Minibinder variants against a stress responsive alpha-beta barrel protein

A binder at this site had to cover exposed hydrophobic side chains while accommodating the arginines, acidic residues and backbone polar groups around them. The site, formed mostly by helices, lay on a stress responsive alpha-beta barrel domain-containing protein from Microbacteriaceae, and the binder was a helical protein of 94 residues. All structures and outcomes here were computed by a structure prediction model, and real binding may differ.

Target sequence: MTIRHVVAWKLNAVDSVQHAEHREQIAKALLDLLPLIPEIESMSVGKNSLFPKDNFDLVLIADYPDVEALNTYIEHPEHRRVAGFIRSLVRERACVDFEL

Starting binder sequence: QNNAGLSLSEQIQEFIEFLEDAIEGMKKYGGPRDKDNIKLAKQLVKAFKKRDRKEVIRIVREMEAKGQAIAIHFVKYARESEEFGKFVEPLLNQ

The two are predicted to dock like this:
Amino acid sequence: MTIRHVVAWKLNAVDSVQHAEHREQIAKALLDLLPLIPEIESMSVGKNSLFPKDNFDLVLIADYPDVEALNTYIEHPEHRRVAGFIRSLVRERACVDFEL
Amino acid sequence: QNNAGLSLSEQIQEFIEFLEDAIEGMKKYGGPRDKDNIKLAKQLVKAFKKRDRKEVIRIVREMEAKGQAIAIHFVKYARESEEFGKFVEPLLNQ
Repeated sequence: MTIRHVVAWKLNAVDSVQHAEHREQIAKALLDLLPLIPEIESMSVGKNSLFPKDNFDLVLIADYPDVEALNTYIEHPEHRRVAGFIRSLVRERACVDFEL
Repeated sequence: QNNAGLSLSEQIQEFIEFLEDAIEGMKKYGGPRDKDNIKLAKQLVKAFKKRDRKEVIRIVREMEAKGQAIAIHFVKYARESEEFGKFVEPLLNQ
């Protein structure tokens, strides 16, 4: 049973240049996990383009073949480094995991 | 997240692991603007390892003054972790 993992973040950056830079860095760091973690079936990163006062700034949408694969991804050392980097830049996180 | 049942040492170790992951992530994926964040995060790891309460408080206040997101996560973790919260109590009474 495929699991879809959806995570959205609100960045902590205070100016538009830093905000754009951090969004690009996070998106690249996440997408760089694809060749490193075979448990990831698919991954896409969306950057918010509308209603910046209301909306979160960035979204990860990724699929895993089962819960075990998702847990392996979560605990993977490279993912932990990316997650640590993200936490150093964001003020809010929201996550939904569901079966397809 | 509820950290009930963890000792102070376990809660400190959990936060150190976050800091170490963040340091390595900033080194690998960050840019020149992350130099201050890395420096303060490394100092915070050292202060926690020494159980140097005054130094922990000083560093987190500096992180707060600089608007660093690590401080946001720190305060949230401290409010959710009873023994860790007691250890850094002056930061919670602002």

Each step applied one or two mutations to the reference, meaning the best design up to that point. Mutations always refer to the binder, and target residues are identified as such.

1. A22→H + M26→Q changed two positions in binder helix 1, where A22 had rested on target G84 and M26 on target F85 and S88. With the pair in place, predicted binding fell, and the starting design remained the reference. Both new side chains hydrogen-bonded to target S88, and Q26 still touched target F85, but position 22 lost its contact with the glycine. The added polar bonds may have been a poor trade for close nonpolar packing, though the two effects could not be separated.

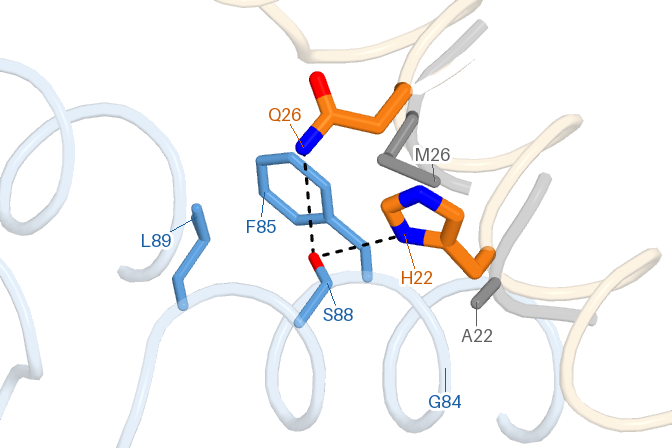
A22→H + M26→Q, with old side chains in gray, new ones in orange, and target G84, F85, S88 and L89 in blue. Here and below, any dashes link polar atoms that lie close in one sampled model; a bond that most other predictions lack is treated as absent in the text.

2. E17→D shortened a helix 1 side chain that had only grazed target R80. This mutation in the binder left predicted binding about as it was and was not kept. D17 made no lasting contact with the target, suggesting that there had been little to lose.

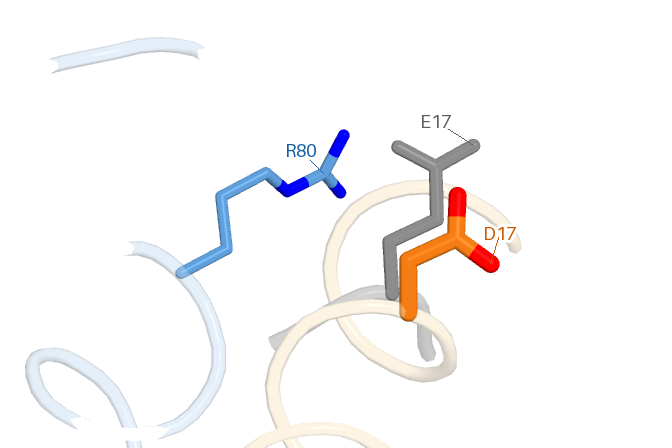
E17→D beside target R80.

3. D21→I replaced a helix 1 aspartate that had lain against target R80 and formed a salt bridge with it. The mutation tended to worsen modelled binding and was dropped. I21 still touched the arginine but could not pair with its charge, while binder E24 gained a salt bridge to target R81. A branched hydrocarbon probably suited these charged surroundings poorly.

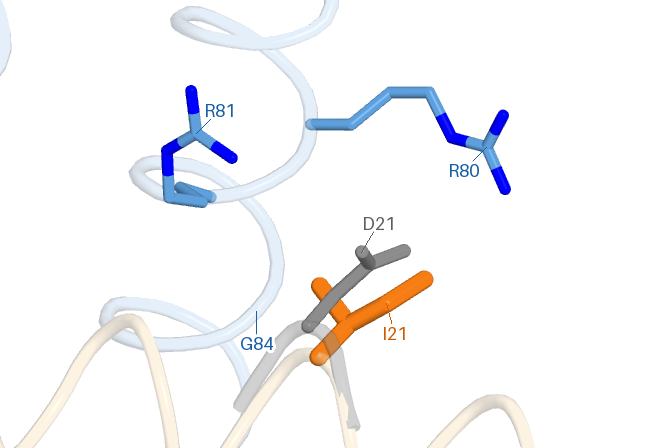
D21→I with target R80, R81 and G84.

4. L91→I altered a helix 5 residue that had no persistent contact with the target. Relative to the reference, it seemed to leave predicted complex formation unaffected, and leucine stayed. I91 did not engage the target either, as might be expected of a conservative change outside the interface.

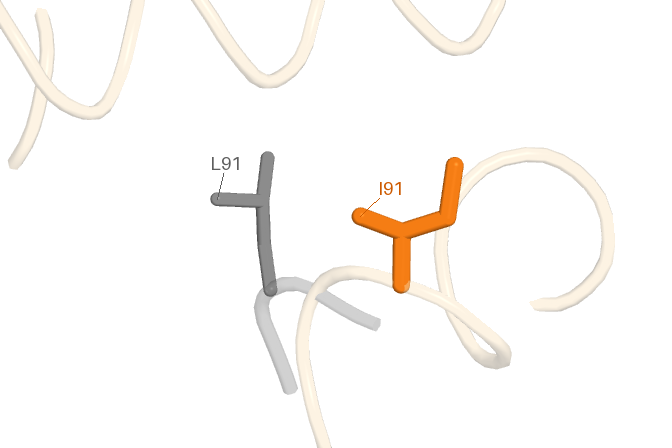
L91→I, with the old binder laid onto the new pose and no target residue near enough to draw.

5. D21→N put a neutral amide in place of the aspartate paired with target R80. With N21 present, predicted binding rose, and this variant became the reference. The salt bridge was gone, but N21 lay against both R80 and R81 of the target, and binder F18 reached target G84. Since isoleucine had also removed the charge, the position appeared to reward a small polar side chain more than the ion pair itself.

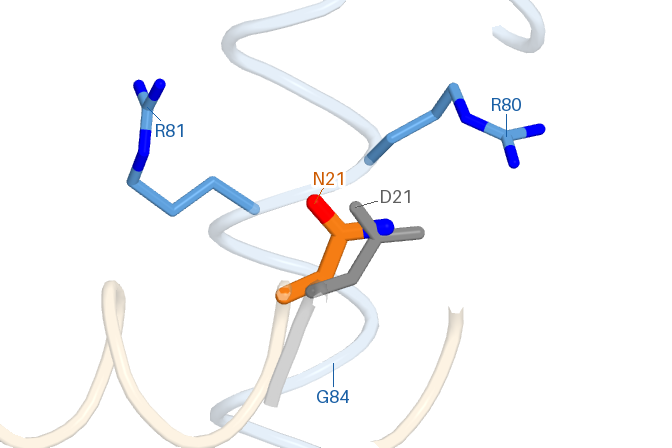
D21→N with target R80, R81 and G84.

6. H73→Y enlarged a helix 4 ring that had leaned on target R87. The mutation left computed binding essentially unchanged and was not adopted. Y73 met the same arginine, so either ring apparently served. Elsewhere, binder Y29 exchanged target V82 for contact with target K28 and a hydrogen bond to target D32, and binder K28 lost its salt bridge to target E78.

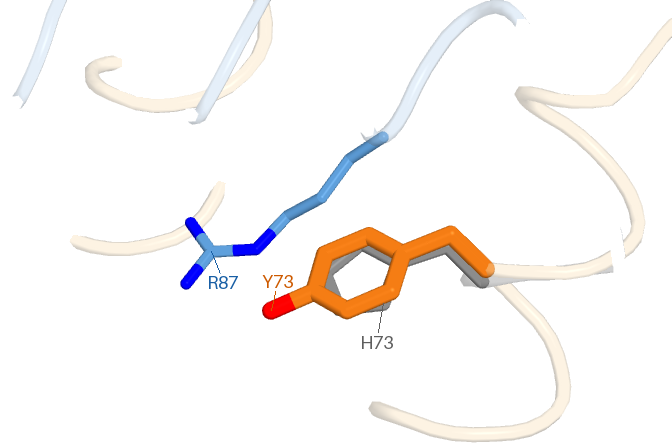
H73→Y beside target R87.

7. I72→Q made polar a helix 4 residue that had packed against target R91. This tended to worsen predicted binding, so isoleucine stayed. Q72 kept the contact and added a hydrogen bond to that arginine's backbone. Helix 1 contacts shifted as in step 6, and binder A22 also left target G84. The new bond perhaps failed to repay the lost packing and the cost of stripping water from an amide.

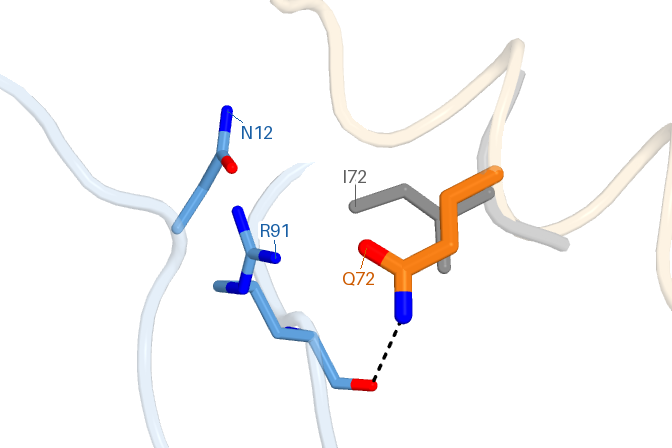
I72→Q with target N12 and R91.

8. E24→D + Y29→R changed two helix 1 residues, of which E24 had touched target R81 and Y29 had covered target A29, V82 and F85. Relative to the reference, the pair strongly disfavored predicted complex formation and was discarded. The binder could no longer be placed reliably, so no new contacts could be read. Putting a charge on a hydrophobic patch near target arginines was a plausible cause, but the shorter acid may have contributed.

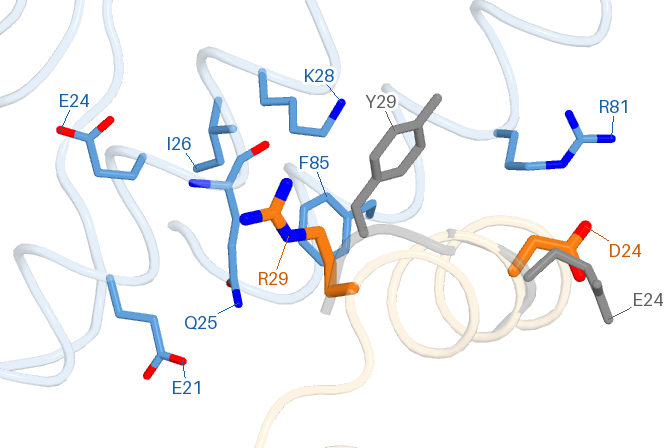
E24→D + Y29→R laid onto the earlier design's pose, with target residues including Q25, K28, R81 and F85.

9. Y29→F removed only the hydroxyl from the ring covering target A29, V82 and F85. With phenylalanine in place, modelled binding fell, and the reference stood. F29 touched the same residues, so the contacts did not explain the loss. A polar group on the ring may have mattered, given that tyrosine had reached target D32 in steps 6 and 7.

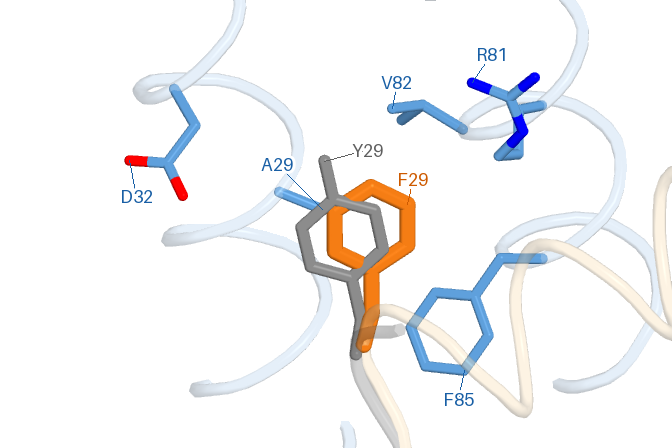
Y29→F with target A29, D32, R81, V82 and F85.

10. Y29→W + H73→Q replaced the tyrosine on that hydrophobic patch and the histidine against target R87. Together, these mutations strengthened predicted binding, and both entered the reference. W29 retained the patch, added target R81 and hydrogen-bonded to target D32. Q73 stayed against target R87 and hydrogen-bonded to the backbone of target R87 and V90. Nearby, binder I72 gained target N12, while binder A69 left target S88. Both new side chains combined packing with hydrogen bonding, which probably helped, but neither could be credited alone.

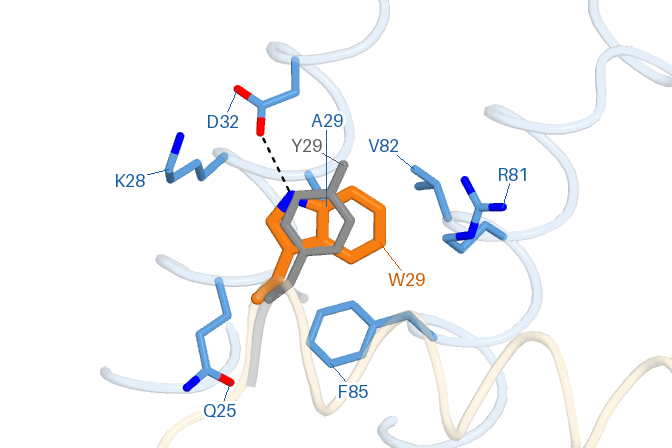
Y29→W with target residues including A29, D32, R81, V82 and F85.

11. I70→P + I72→V changed two helix 4 isoleucines, the first lying on target S88 and the second on target N12 and R91. The combination tended to worsen computed binding and was set aside. P70 still met the serine, whereas V72 kept the arginine but no longer reached the asparagine. Valine's shorter reach, proline's constraint on the helix backbone, or both could have been responsible.

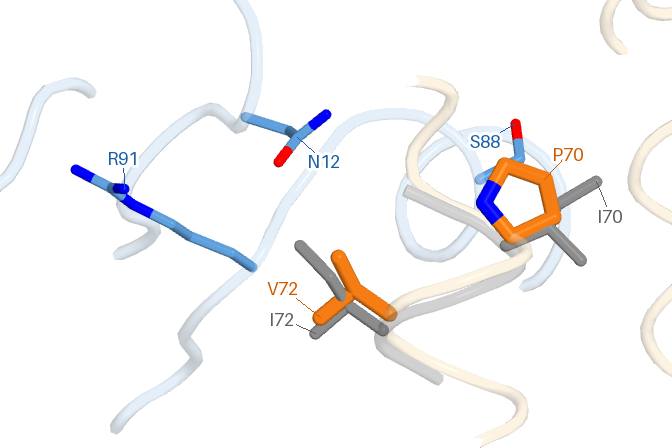
I70→P + I72→V with target N12, S88 and R91.

12. F18→E + R33→V replaced a helix 1 ring lying on target G84 and R87 and a loop arginine paired with target E21. Relative to the reference, complex formation was predicted to be much less favorable, and neither mutation was kept. E18 formed a salt bridge with target R87, V33 only brushed target Q18 and H22, and binder Q73 lost its bond to the target R87 backbone. The new ion pair apparently could not make up for the aromatic packing and the old ion pair together.

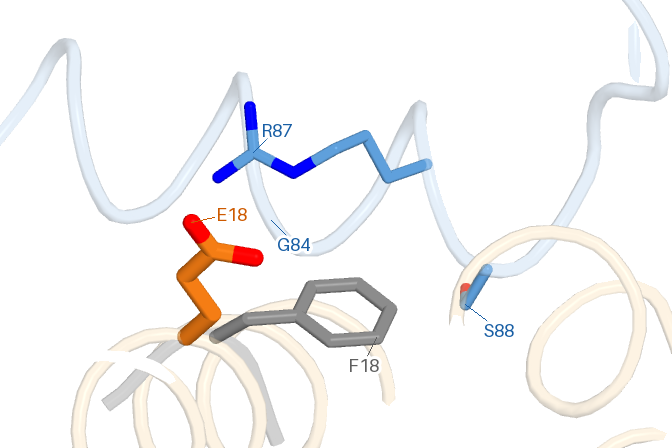
F18→E with target G84, R87 and S88.

13. D34→L replaced a loop aspartate that had made only glancing contact with target H22 and Q25. With leucine in place, predicted binding rose, and the mutation was carried forward. L34 settled against target L89. It probably extended the hydrophobic interface while removing a charge that had no good partner on the target.

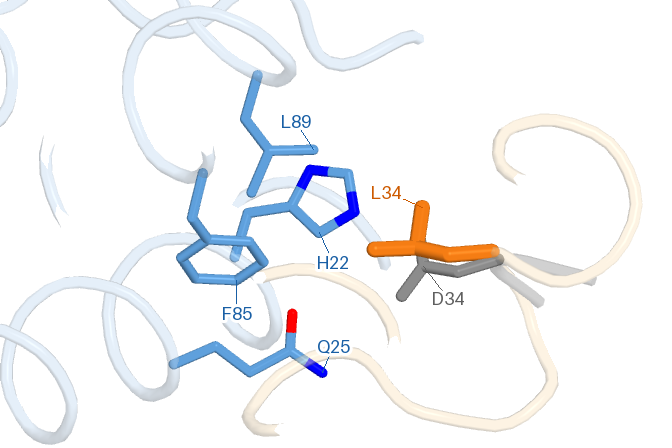
D34→L with target H22, Q25, F85 and L89.

14. K76→W exchanged a helix 4 lysine that had hydrogen-bonded to the backbone of target R91. This mutation in the binder left expected binding roughly where it was, and lysine stayed. W76 found no stable contact with the target. The lysine's bond therefore seemed to be worth little, as is common where water competes for the same groups.

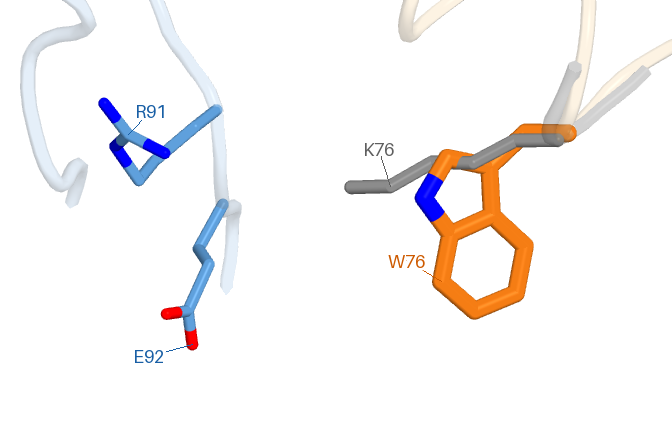
K76→W with target R91 and E92.

15. A69→L enlarged a helix 4 alanine that had sat among target N12, L89 and V90. It tended to worsen predicted binding and was not retained. L69 touched the same residues, but target N12 lost both its hydrogen bond with the binder G67 backbone and its contact with binder I72. The extra bulk likely held these neighbors away from the target.

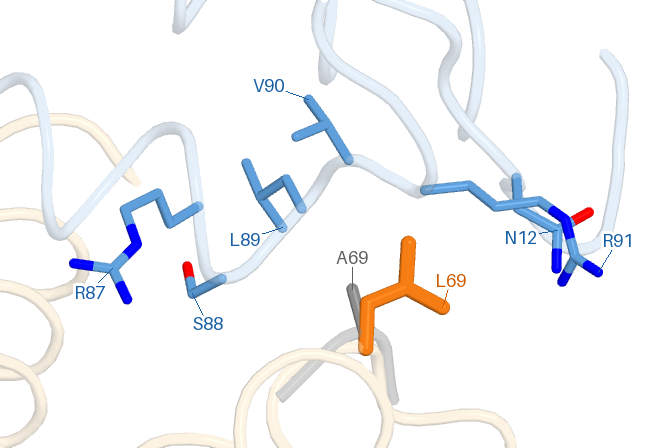
A69→L with target N12 and the stretch from R87 to R91.

16. A69→Q put a long polar side chain in the same space among target N12, L89 and V90. Relative to the reference, it appeared to disfavor modelled complex formation heavily, and alanine stayed. Q69 added contact with target S88 and hydrogen bonds to target N12 and the V90 backbone. However, binder I72 came off target N12 and R91, and binder Q73 lost its bond to the target R87 backbone. As with leucine, a larger residue seemed to fit only at its neighbors' expense.

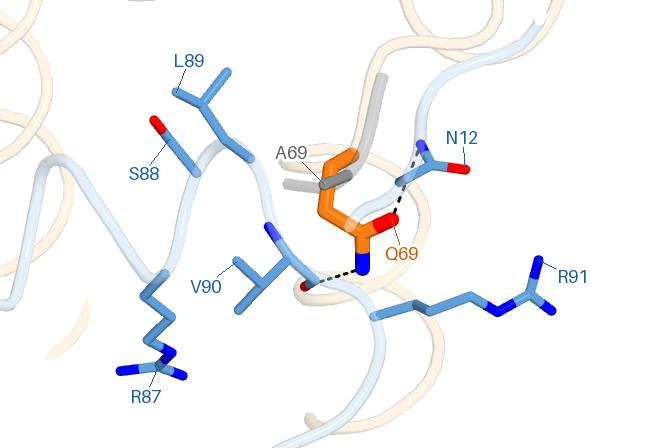
A69→Q with target N12 and the stretch from R87 to R91.

17. A22→I added branched bulk where a methyl group had rested on target G84. With isoleucine in place, predicted binding fell sharply, and the variant was dropped. I22 still touched the glycine, but binder F18, N21 and M26 lost target G84, R81 and F85, respectively. Glycine lets a partner helix approach closely, and isoleucine probably wedged the helices apart. Histidine's size may have posed a related problem in step 1.

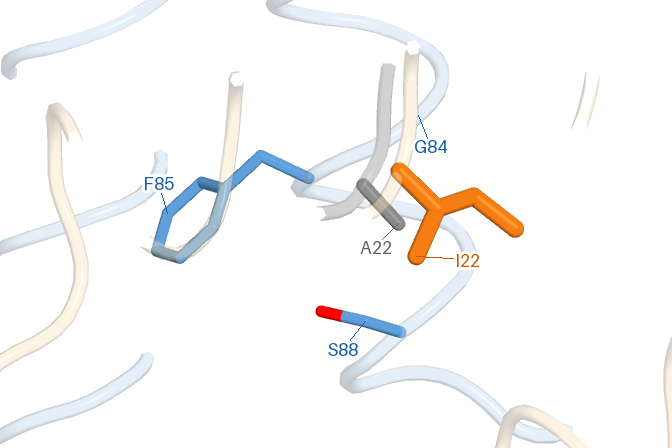
A22→I with target G84, F85 and S88.

18. E24→M removed the charge from a helix 1 side chain lying along target R81. The mutation made little difference to computed binding, and glutamate was retained. M24 lay against the same arginine, suggesting that a long, flexible side chain sufficed here with or without a charge.

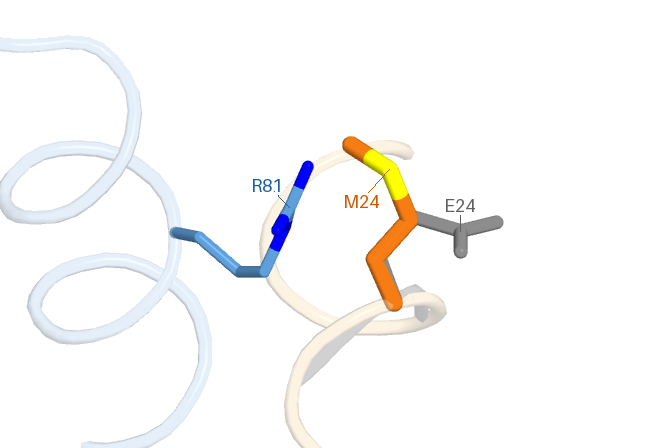
E24→M beside target R81.

19. K49→E reversed a charge on binder helix 2, at a position with no regular target contact. It tended to leave predicted binding alone and was not taken up. E49 also stayed clear of the target, which probably explained the tolerance. Contacts that appeared elsewhere, including a hydrogen bond from the binder G30 backbone to target Q25, brought no evident benefit.

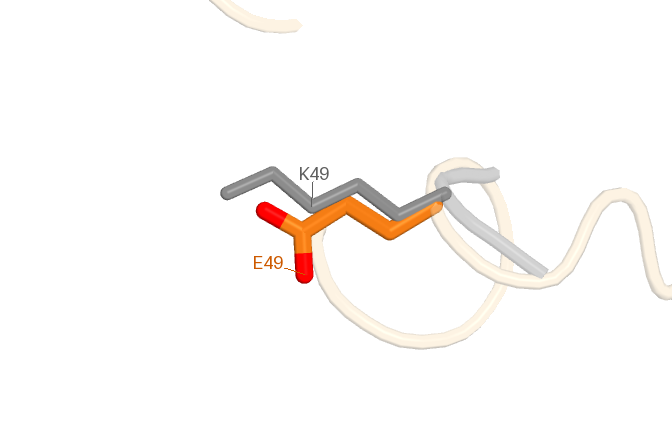
K49→E, with no target residue near enough to draw.

The best design overall was the reference established in step 13, which carried D21→N + Y29→W + D34→L + H73→Q. It ranked far above the starting design in predicted binding, and its interface was modelled with confidence.

Final binder sequence: QNNAGLSLSEQIQEFIEFLENAIEGMKKWGGPRLKDNIKLAKQLVKAFKKRDRKEVIRIVREMEAKGQAIAIQFVKYARESEEFGKFVEPLLNQ

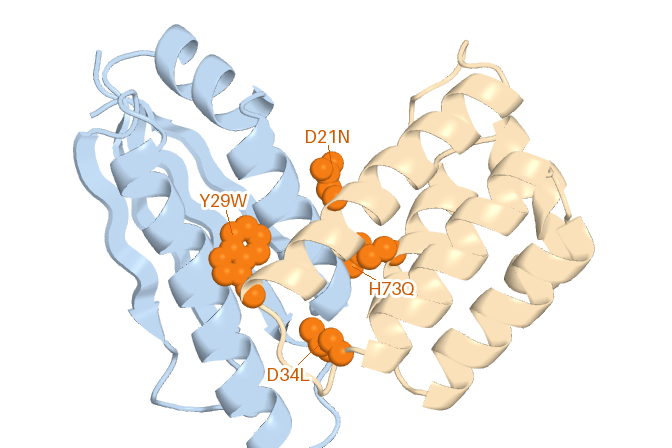
The whole final complex, with the target in pale blue, the binder in pale orange, and side chains that differ from the start as orange spheres.

The predictions favored an interface carried by binder helices 1 and 4, with alanine at a close approach in each: A22 against target G84, and A69 among target N12, L89 and V90. Larger hydrophobic side chains surrounded these points. Binder F18 lay on target G84 and R87, M26 on target F85 and S88, L34 on target L89, I70 on target S88, and I72 on target N12 and R91. Of these larger residues, only L34 and I72 were supported by single mutations.

Polar groups were favored where they accompanied packing. Binder position 21 did best with a small neutral amide against target R80 and R81. Position 29 suited an aromatic ring with a hydrogen-bond donor, covering target A29, V82 and F85 within reach of target D32. Tryptophan there ranked best, in combination with binder Q73, which bonded to the target backbone. The best design also kept salt bridges from binder K28 to target E78 and from binder R33 to target E21, although neither residue was mutated alone.

The predictions argued against bulk at binder positions 22 and 69, isoleucine at 21, phenylalanine at 29 and glutamine at 72. They also went strongly against both paired mutations that replaced an interface aromatic with a charged residue. A new hydrogen bond or salt bridge generally did not improve predicted binding when it came at the cost of close packing around it.